The site on this Fis family transcriptional regulator from Alteromonadales poses a mixed chemical problem. Its helices present leucine and alanine beside positively charged lysines, and a neighbouring strand offers backbone groups for hydrogen bonding. A binder, here an antibody Fv, has to accommodate nonpolar, charged and polar surfaces within one footprint.

Target sequence: MRKSDKKLDNQIVKALTQVCHSALEDIDGFEWLTHTVNFDNFPESLKVVCIFDRNAKLAHYLKSDNKDSLTLMITKSLVDIGVELKNAQNQIELDSEENCTLYHGGNWRKRLA

Starting Fv: VH: QVQLQESGPGLVKPSETLSLTCTVSGFSILKDFWHWVRQAPGKGLEWLGVILEGRYVFYNTPFTSRLTISVDTSKNQFSLKLSSVTAADTAVYYCAREDSSDGAHWGQGTLVTVSS VL: EIVLTQSPDFQSVTPKEKVTITCRASQSVSSNLHWYQQKPDQSPKLLIKHASELLSGIPSRFSGSGSGTDFTLTINSLEAEDAATYYCQQSYEIPYTFGQGTKLEIK

A model of the two together, with the target as the first chain:
């Protein structure tokens, strides 16, 4: 990883950490989020994955009037650091601890690969 | 109007995979919720799973190891695969749309028989 | 997860009489409870959504009430065409669940 890529990754982590704090307060069932990126294909390779505890909570969020709130918070936070997602709908994903347990034995490194 | 049509083999051998497709016209499968529901002969309705907005899939607990729901966005279709079937999987299979106002549109259903 | 229990399982009813079918949820489903009618060899047909909201084209003799755990479908003056199996269904949480059904016959 180049030094410039590490700086940018650290900025992304900082921005997304603020989103995570807001989501923990505002979104029932939200637990944490993470990102993956390949700086050889940036910003298109940037994926942000938002993790809910249970599928029931994730589905409730997707039925709610606020179903776009995570996408909006993440997009704004990234724009504030000069990162513009090309296709936010595909670059921001939702998932759950329940699904990770069910399909990957709780191993997020495997599930996110 | 939205129309849903189930298609696939009506007869499947035990231990094989049941595969059905729901073809949707009049609305994009990338919006709303798209369900599979089945009904064994003489029995009640059993919810199998859903794909939300063409992306997020949830399965009923007994089916998590055997059931796959997927989409083909180019054909506006969503599909069901149920592996390792037995006679207990003989049922009429329905696809259904749940819109944002909790309205529902159902396909006509297709009988799948699991038999030697 | 959420079990819906209907009552009765079966009822034979004289035309023009009032019919009441109940649905009890094992935990609150708020107003996310819906009623379906299914005739032999047909797909289920949504009659009422959100406990009490009658769908367009459904006769006004059908009505629904309740919230939380206790719900009722009422057919005020039964017609011969109402002979069917009726299901309650919750969309409050996944997995969605159906009641076991109530079969109505005309006699």
């Amino acid at each position: 990883m180049r030094k410039s890529d590490k700086k940018l990754d650290n900025q992304i982590v900082k921005a997304l950490t603020q989103v995570c704090h807001s989501a923990l307060e505002d979104i029932d069932g939200f637990e944490w989020l993470t990102h993956t990126v390949n700086f050889d294909n940036f910003p298109e390779s940037l994926k942000v994955v938002c993790i809910f505890d249970r599928n029931a909570k994730l589905a409730h969020y997707l039925k709610s009037d606020n179903k776009d709130s995570l996408t909006l918070m993440i997009t704004k936070s990234l724009v504030d650091i000069g990162v513009e997602l090309k296709n936010a709908q595909n670059q921001i994903e939702l998932d759950s601890e329940e699904n990770c347990t069910l399909y990957h034995g709780g191993n997020w490194r495997k599930r996110l690969a | 109007q939205v129309q849903l049509q189930e298609s696939g083999p009506g007869l499947v051998k035990p231990s094989e995979t049941l595969s059905l497709t729901c073809t949707v016209s009049g609305f994009s499968i990338l919006k709303d919720f798209w369900h599979w529901v089945r009904q064994a002969p003489g029995k009640g309705l059993e919810w199998l799973g859903v794909i939300l907005e063409g992306r997020y899939v949830f399965y009923n607990t007994p089916f998590t190891s055997r059931l796959t729901i997927s989409v083909d966005t180019s054909k506006n279709q969503f599909s069901l695969k149920l592996s390792s079937v037995t006679a207990a999987d003989t049922a009429v299979y329905y696809c259904a749309r749940e819109d944002s106002s909790d309205g529902a549109h159902w396909g006509q259903g297709t009988l799948v028989t699991v038999s030697s | 997860e959420i079990v819906l229990t209907q009552s009765p399982d079966f009822q034979s009813v004289t035309p023009k009489e009032k019919v009441t079918i109940t649905c009890r949820a094992s935990q609150s489903v708020s107003s996310n409870l819906h009623w379906y009618q299914q005739k032999p060899d047909q797909s289920p047909k949504l009659l009422i959504k959100h406990a009490s909201e009658l769908l367009s084209g459904i006769p006004s003799r059908f009505s629904g009430s309740g919230s939380g755990t206790d719900f009722t479908l009422t057919i005020n003056s039964l017609e011969a065409e109402d002979a069917a199996t009726y299901y309650c269904q919750q969309s409050y949480e996944i997995p969605y669940t159906f009641g076991q059904g109530t079969k109505l016959e005309i006699k």

All structures and outcomes described here are model predictions, not experimental findings. Residues are numbered sequentially along each chain, not by an antibody scheme, and binder positions are labelled heavy or light.

In the starting design, which is the first lead, target Lys63 forms salt bridges with heavy Glu98 and Asp102, lies against heavy Phe33, and hydrogen bonds to light Tyr96 and the backbone of light Ser91. Heavy Leu52, Tyr56 and Phe58 in CDR-H2 cover a patch around target Ala59 and Leu62, while heavy Arg55 and Tyr56 hydrogen bond to the target backbone.

Heavy E53D is predicted to bind more tightly than the starting design and becomes the current lead. Both acids form a salt bridge from CDR-H2 to target Lys67. Aspartate is one methylene shorter and may give up less flexibility on pairing, although the contacts alone do not explain the gain.

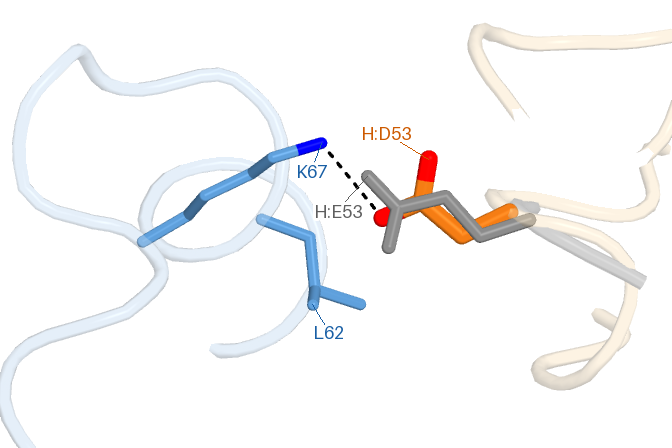
Heavy E53D near target Leu62 and Lys67, with the old side chain gray, the new one orange and target residues blue. Dashes in these pictures mark polar contacts in a single prediction; the text goes by what most predictions agree on, which may be fewer bonds.

With heavy E98D, the modelled interaction is disfavoured, and the mutant is set aside. The shorter CDR-H3 acid still pairs with target Lys63, but heavy Asp102 loses its bridge to that lysine and heavy Leu52 leaves target Ala59. Glutamate's reach may let the surrounding contacts form together.

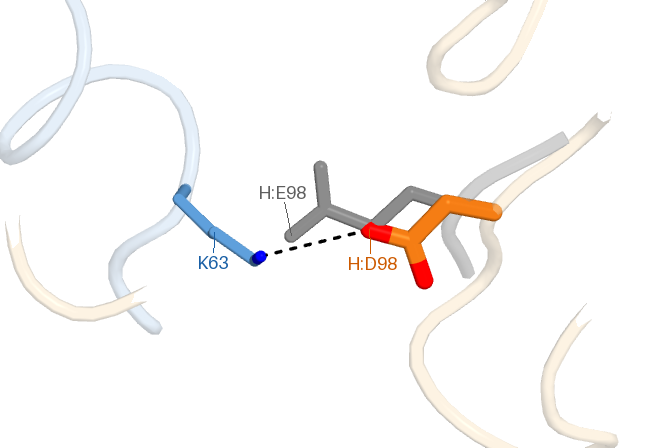
Heavy E98D beside target Lys63.

Heavy F58E/Y59W/E98D severely impairs predicted binding and is not kept. In the current lead, heavy Phe58 rests against target Asn55, Leu58 and Ala59, heavy Tyr59 grazes target Tyr103, and heavy Glu98 pairs with target Lys63. The mutant cannot be placed reliably, so its contacts are unknown. A charge facing a largely nonpolar patch plausibly adds to the cost already seen for heavy E98D, but the contributions cannot be separated.

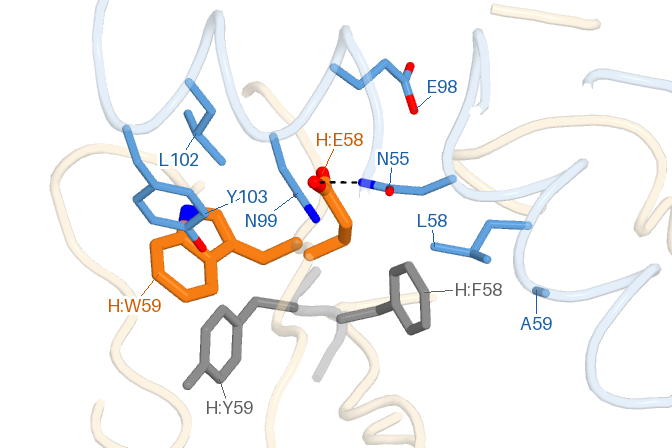
Heavy F58E/Y59W with target residues including Asn55, Leu58, Ala59 and Tyr103.

Light I94V is predicted to strengthen binding and is carried forward. The smaller CDR-L3 side chain keeps its contact with target Ala59. Light Tyr92 now meets target His60 and hydrogen bonds to it through its own backbone, while heavy Leu52 loses target Ala59. Trimming one carbon may let the light loop settle closer to the helix.

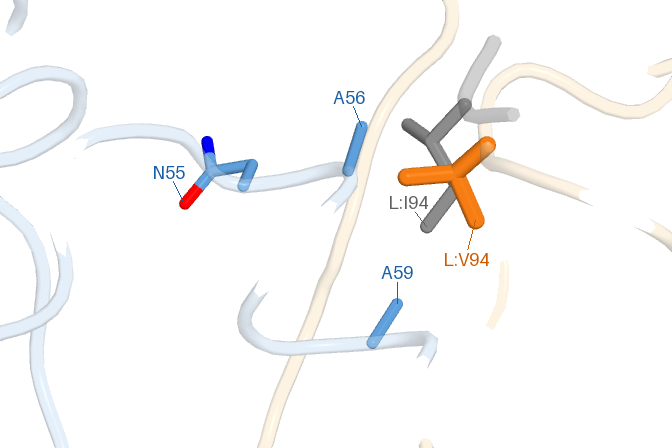
Light I94V near target Asn55, Ala56 and Ala59.

The computed engagement of heavy L52I intensifies, making it the current lead. Either isomer contacts target Leu62, but heavy Phe33 now reaches that leucine as heavy Phe58 withdraws from it. The gain may come from a subtle rearrangement of the neighbouring rings, since size and polarity hardly change.

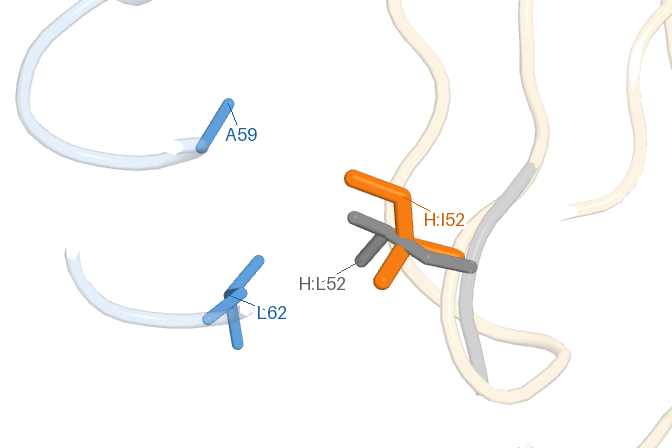
Heavy L52I with target Ala59 and Leu62.

Heavy F33Y is expected to bind more loosely than the current lead, so phenylalanine stays. The original CDR-H1 ring lies against target Leu62 and Lys63. Tyrosine keeps the lysine contact and hydrogen bonds to its backbone, but cedes the leucine to heavy Phe58, and framework residue heavy Thr64 loses target Leu102. The added bond apparently does not repay the altered packing or the cost of stripping water from a hydroxyl.

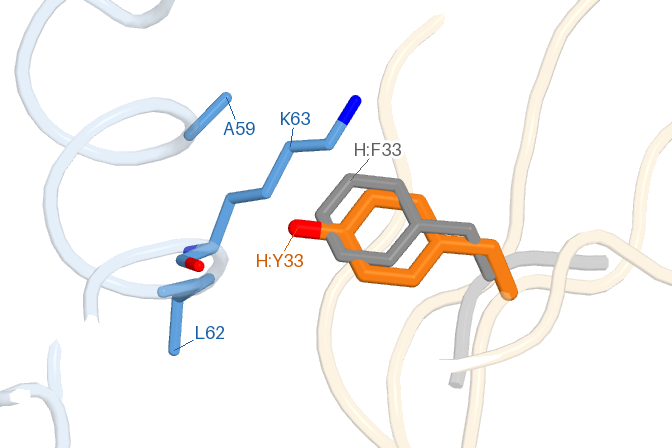
Heavy F33Y near target Ala59, Leu62 and Lys63.

Under heavy R55N/Y56N with light V94W, the predicted interaction is strongly disfavoured, and none of the replacements is retained. Beforehand, heavy Arg55 bonds to the backbone of target Gln89 and Ile92. Heavy Tyr56 covers target Leu62 and Leu94 and bonds to the latter's backbone, and light Val94 touches target Asn55 and Ala59. No dependable arrangement emerges for the mutant. The asparagines may be too short and the tryptophan too bulky, but no single cause is isolated.

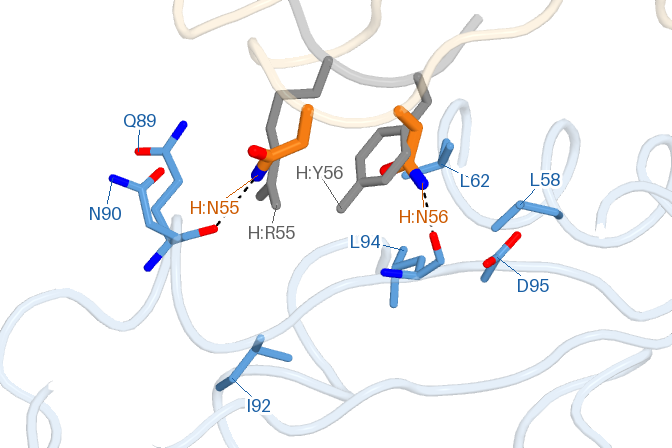
Heavy R55N/Y56N with target residues including Leu62, Gln89, Ile92 and Leu94.

Heavy D53S/R55E/Y56F greatly impairs modelled binding and is discarded. It removes the acid paired with target Lys67, reverses the charge facing the backbone of target Gln89 and Ile92, and deletes the hydroxyl near target Leu94. The resulting complex is too uncertain to assign contacts. Glutamate cannot donate hydrogen bonds to backbone carbonyls as arginine does, which is one possible contributor.

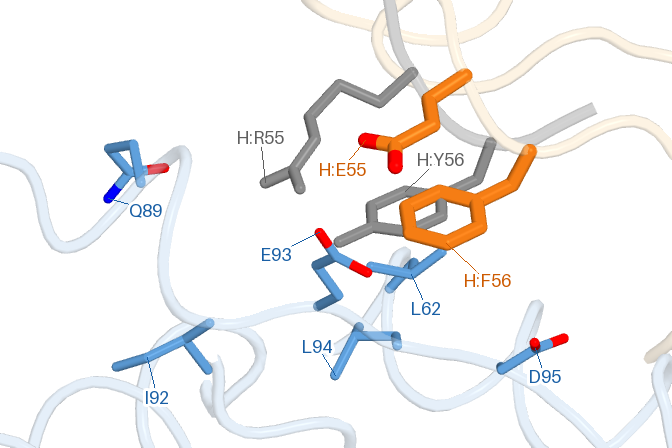
Heavy R55E/Y56F with target residues including Gln89, Ile92, Glu93 and Leu94.

Heavy I52V/D53Y with light Y96H is computed to strengthen binding, and all three replacements enter the current lead. Heavy Val52 maintains contact with target Leu62. Heavy Tyr53 exchanges the salt bridge for contact with target Leu62 and Lys67 and a hydrogen bond to the leucine's backbone. Light His96 makes no persistent contact, so the former tyrosine's bond to target Lys63 disappears, as does bonding from light Ser91. Meanwhile, the backbone of heavy Asp99 bonds to that lysine and heavy Phe58 regains target Leu62. Fuller burial of the leucine may outweigh the polar losses, though the gain belongs to the combination.

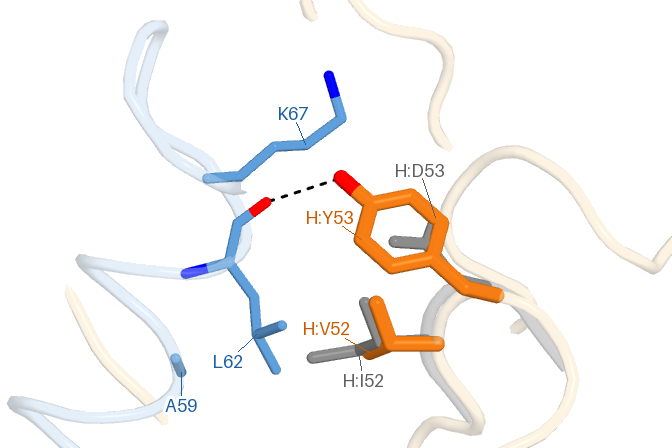
Heavy I52V/D53Y near target Ala59, Leu62 and Lys67.

With heavy V52F/V57P, predicted engagement grows, and both replacements are kept. Where valine reaches only target Leu62, heavy Phe52 spans target Ala59, Leu62 and Lys63. Heavy Phe33 loses the leucine, and heavy Asp99 and Asp102 lose their bonds to the lysine. Heavy position 57 has no lasting target contact before or after. Broader coverage by the ring, stiffening of the loop by proline, or both could account for the result.

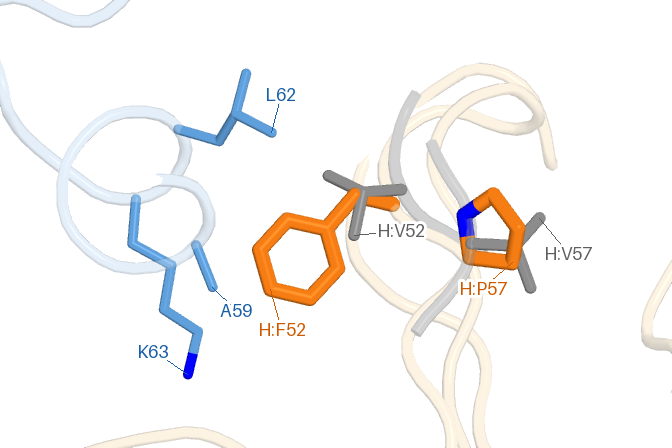
Heavy V52F/V57P with target Ala59, Leu62 and Lys63.

Light S30Y is predicted to bind about as well as the current lead and is not adopted. Neither side chain at this CDR-L1 position holds a contact with the target, so the added ring probably has nothing to cover.

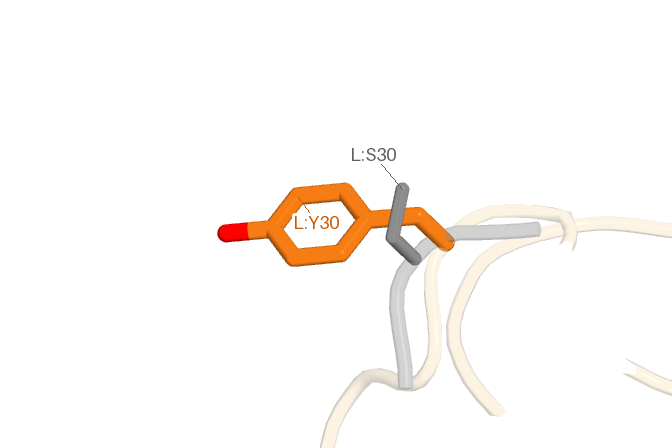
Light S30Y, with no target residue close enough to be drawn.

With heavy F58H, the computed interaction is strongly disfavoured, and the current lead stands. Phenylalanine covers target Asn55, Leu58, Ala59 and Leu62, whereas histidine only brushes target Ala56 and Glu98 as the binder shifts. Heavy Phe52 loses target Lys63, heavy Tyr53 loses target Lys67, and heavy Arg55 loses its bond to target Ile92. This single replacement suggests that the nonpolar ring positions the whole loop in a way that a smaller, more polar ring cannot.

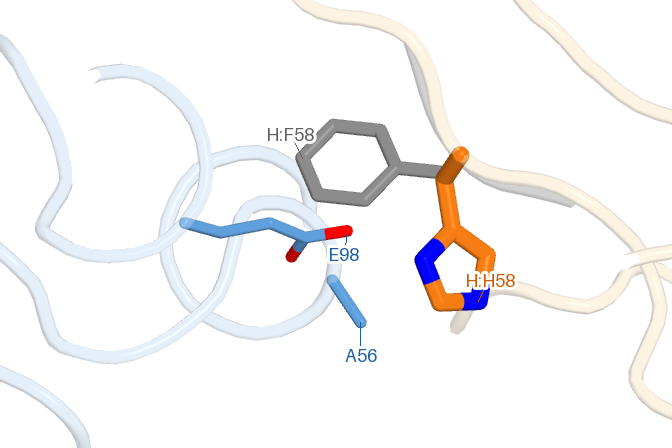
Heavy F58H near target Ala56 and Glu98, with the old binder laid onto the new pose.

Light H96Q makes little difference to expected binding, so histidine remains. Both residues make only glancing contact with target Lys63, which suggests that this position contributes little in the current lead.

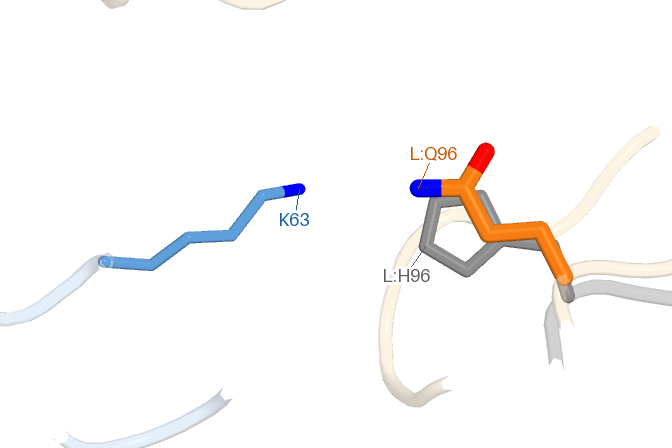
Light H96Q beside target Lys63.

Heavy F33D/Y56F is predicted to weaken binding sharply and is dropped. Heavy Asp33 forms a salt bridge with target Lys63 in place of the ring's nonpolar contact. Heavy Phe56 still covers target Leu62 and Leu94 but lacks the hydrogen bond to the latter's backbone. Desolvating a new charge and losing that bond could each be costly, but neither replacement is tested alone.

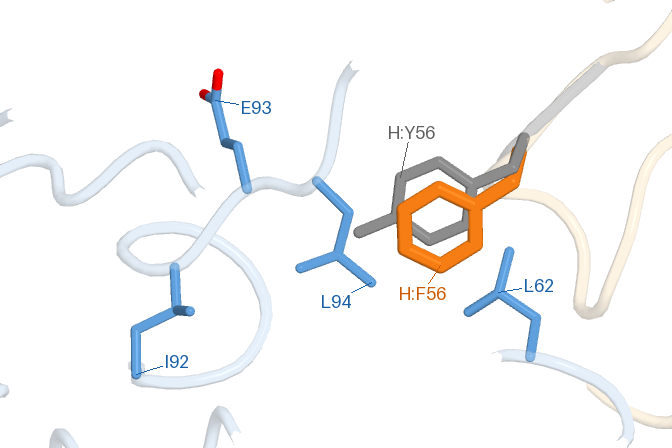
Heavy Y56F with target Leu62, Ile92, Glu93 and Leu94.

The modelled engagement of light S91Y remains roughly steady, and the current lead is unchanged. Serine hydrogen bonds through its backbone to target Lys63, a contact present again in this lead, whereas tyrosine only skims the lysine. That bond therefore appears dispensable.

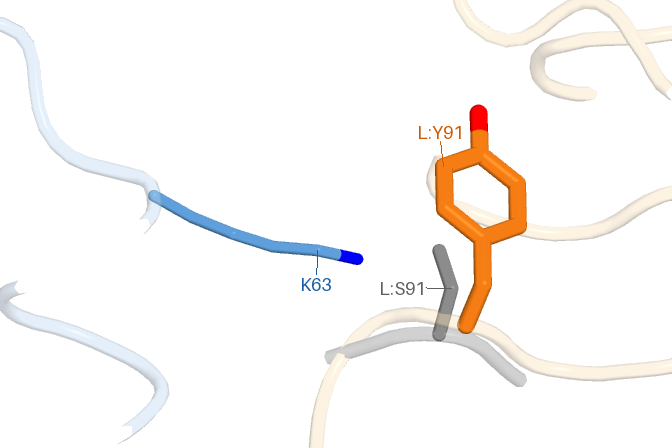
Light S91Y beside target Lys63.

The best design overall carries heavy L52F/E53Y/V57P and light I94V/Y96H. It is predicted to bind far better than the starting design, and its interface is modelled with confidence.

Final Fv: VH: QVQLQESGPGLVKPSETLSLTCTVSGFSILKDFWHWVRQAPGKGLEWLGVIFYGRYPFYNTPFTSRLTISVDTSKNQFSLKLSSVTAADTAVYYCAREDSSDGAHWGQGTLVTVSS VL: EIVLTQSPDFQSVTPKEKVTITCRASQSVSSNLHWYQQKPDQSPKLLIKHASELLSGIPSRFSGSGSGTDFTLTINSLEAEDAATYYCQQSYEVPHTFGQGTKLEIK

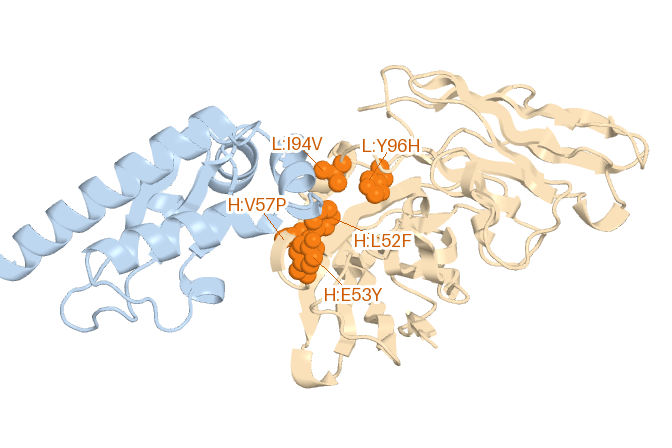
The whole final complex, with the target pale blue, the binder pale orange and side chains that differ from the start as orange spheres.

The predictions favour an aromatic CDR-H2 surface around target Leu62. Heavy Phe58 has the clearest individual support, while heavy Phe52, Tyr53 and the noncontacting Pro57 are supported only in combinations. Heavy Arg55 and Tyr56 supply long hydrogen bond donors to the target backbone, and every mutant that alters them fares far worse, although always alongside other replacements. Target Lys63 is best served by the nonpolar ring of heavy Phe33 and the longer acid of heavy Glu98, and target Ala59 by a small nonpolar residue such as light Val94.

The predictions argue against polar replacements at heavy positions 33 and 58 and against shortening heavy Glu98, and they show little return from the single replacements at light positions 30, 91 and 96. At this site, a new hydrogen bond or salt bridge is not in itself a reason to expect tighter binding, particularly when it costs nonpolar contact.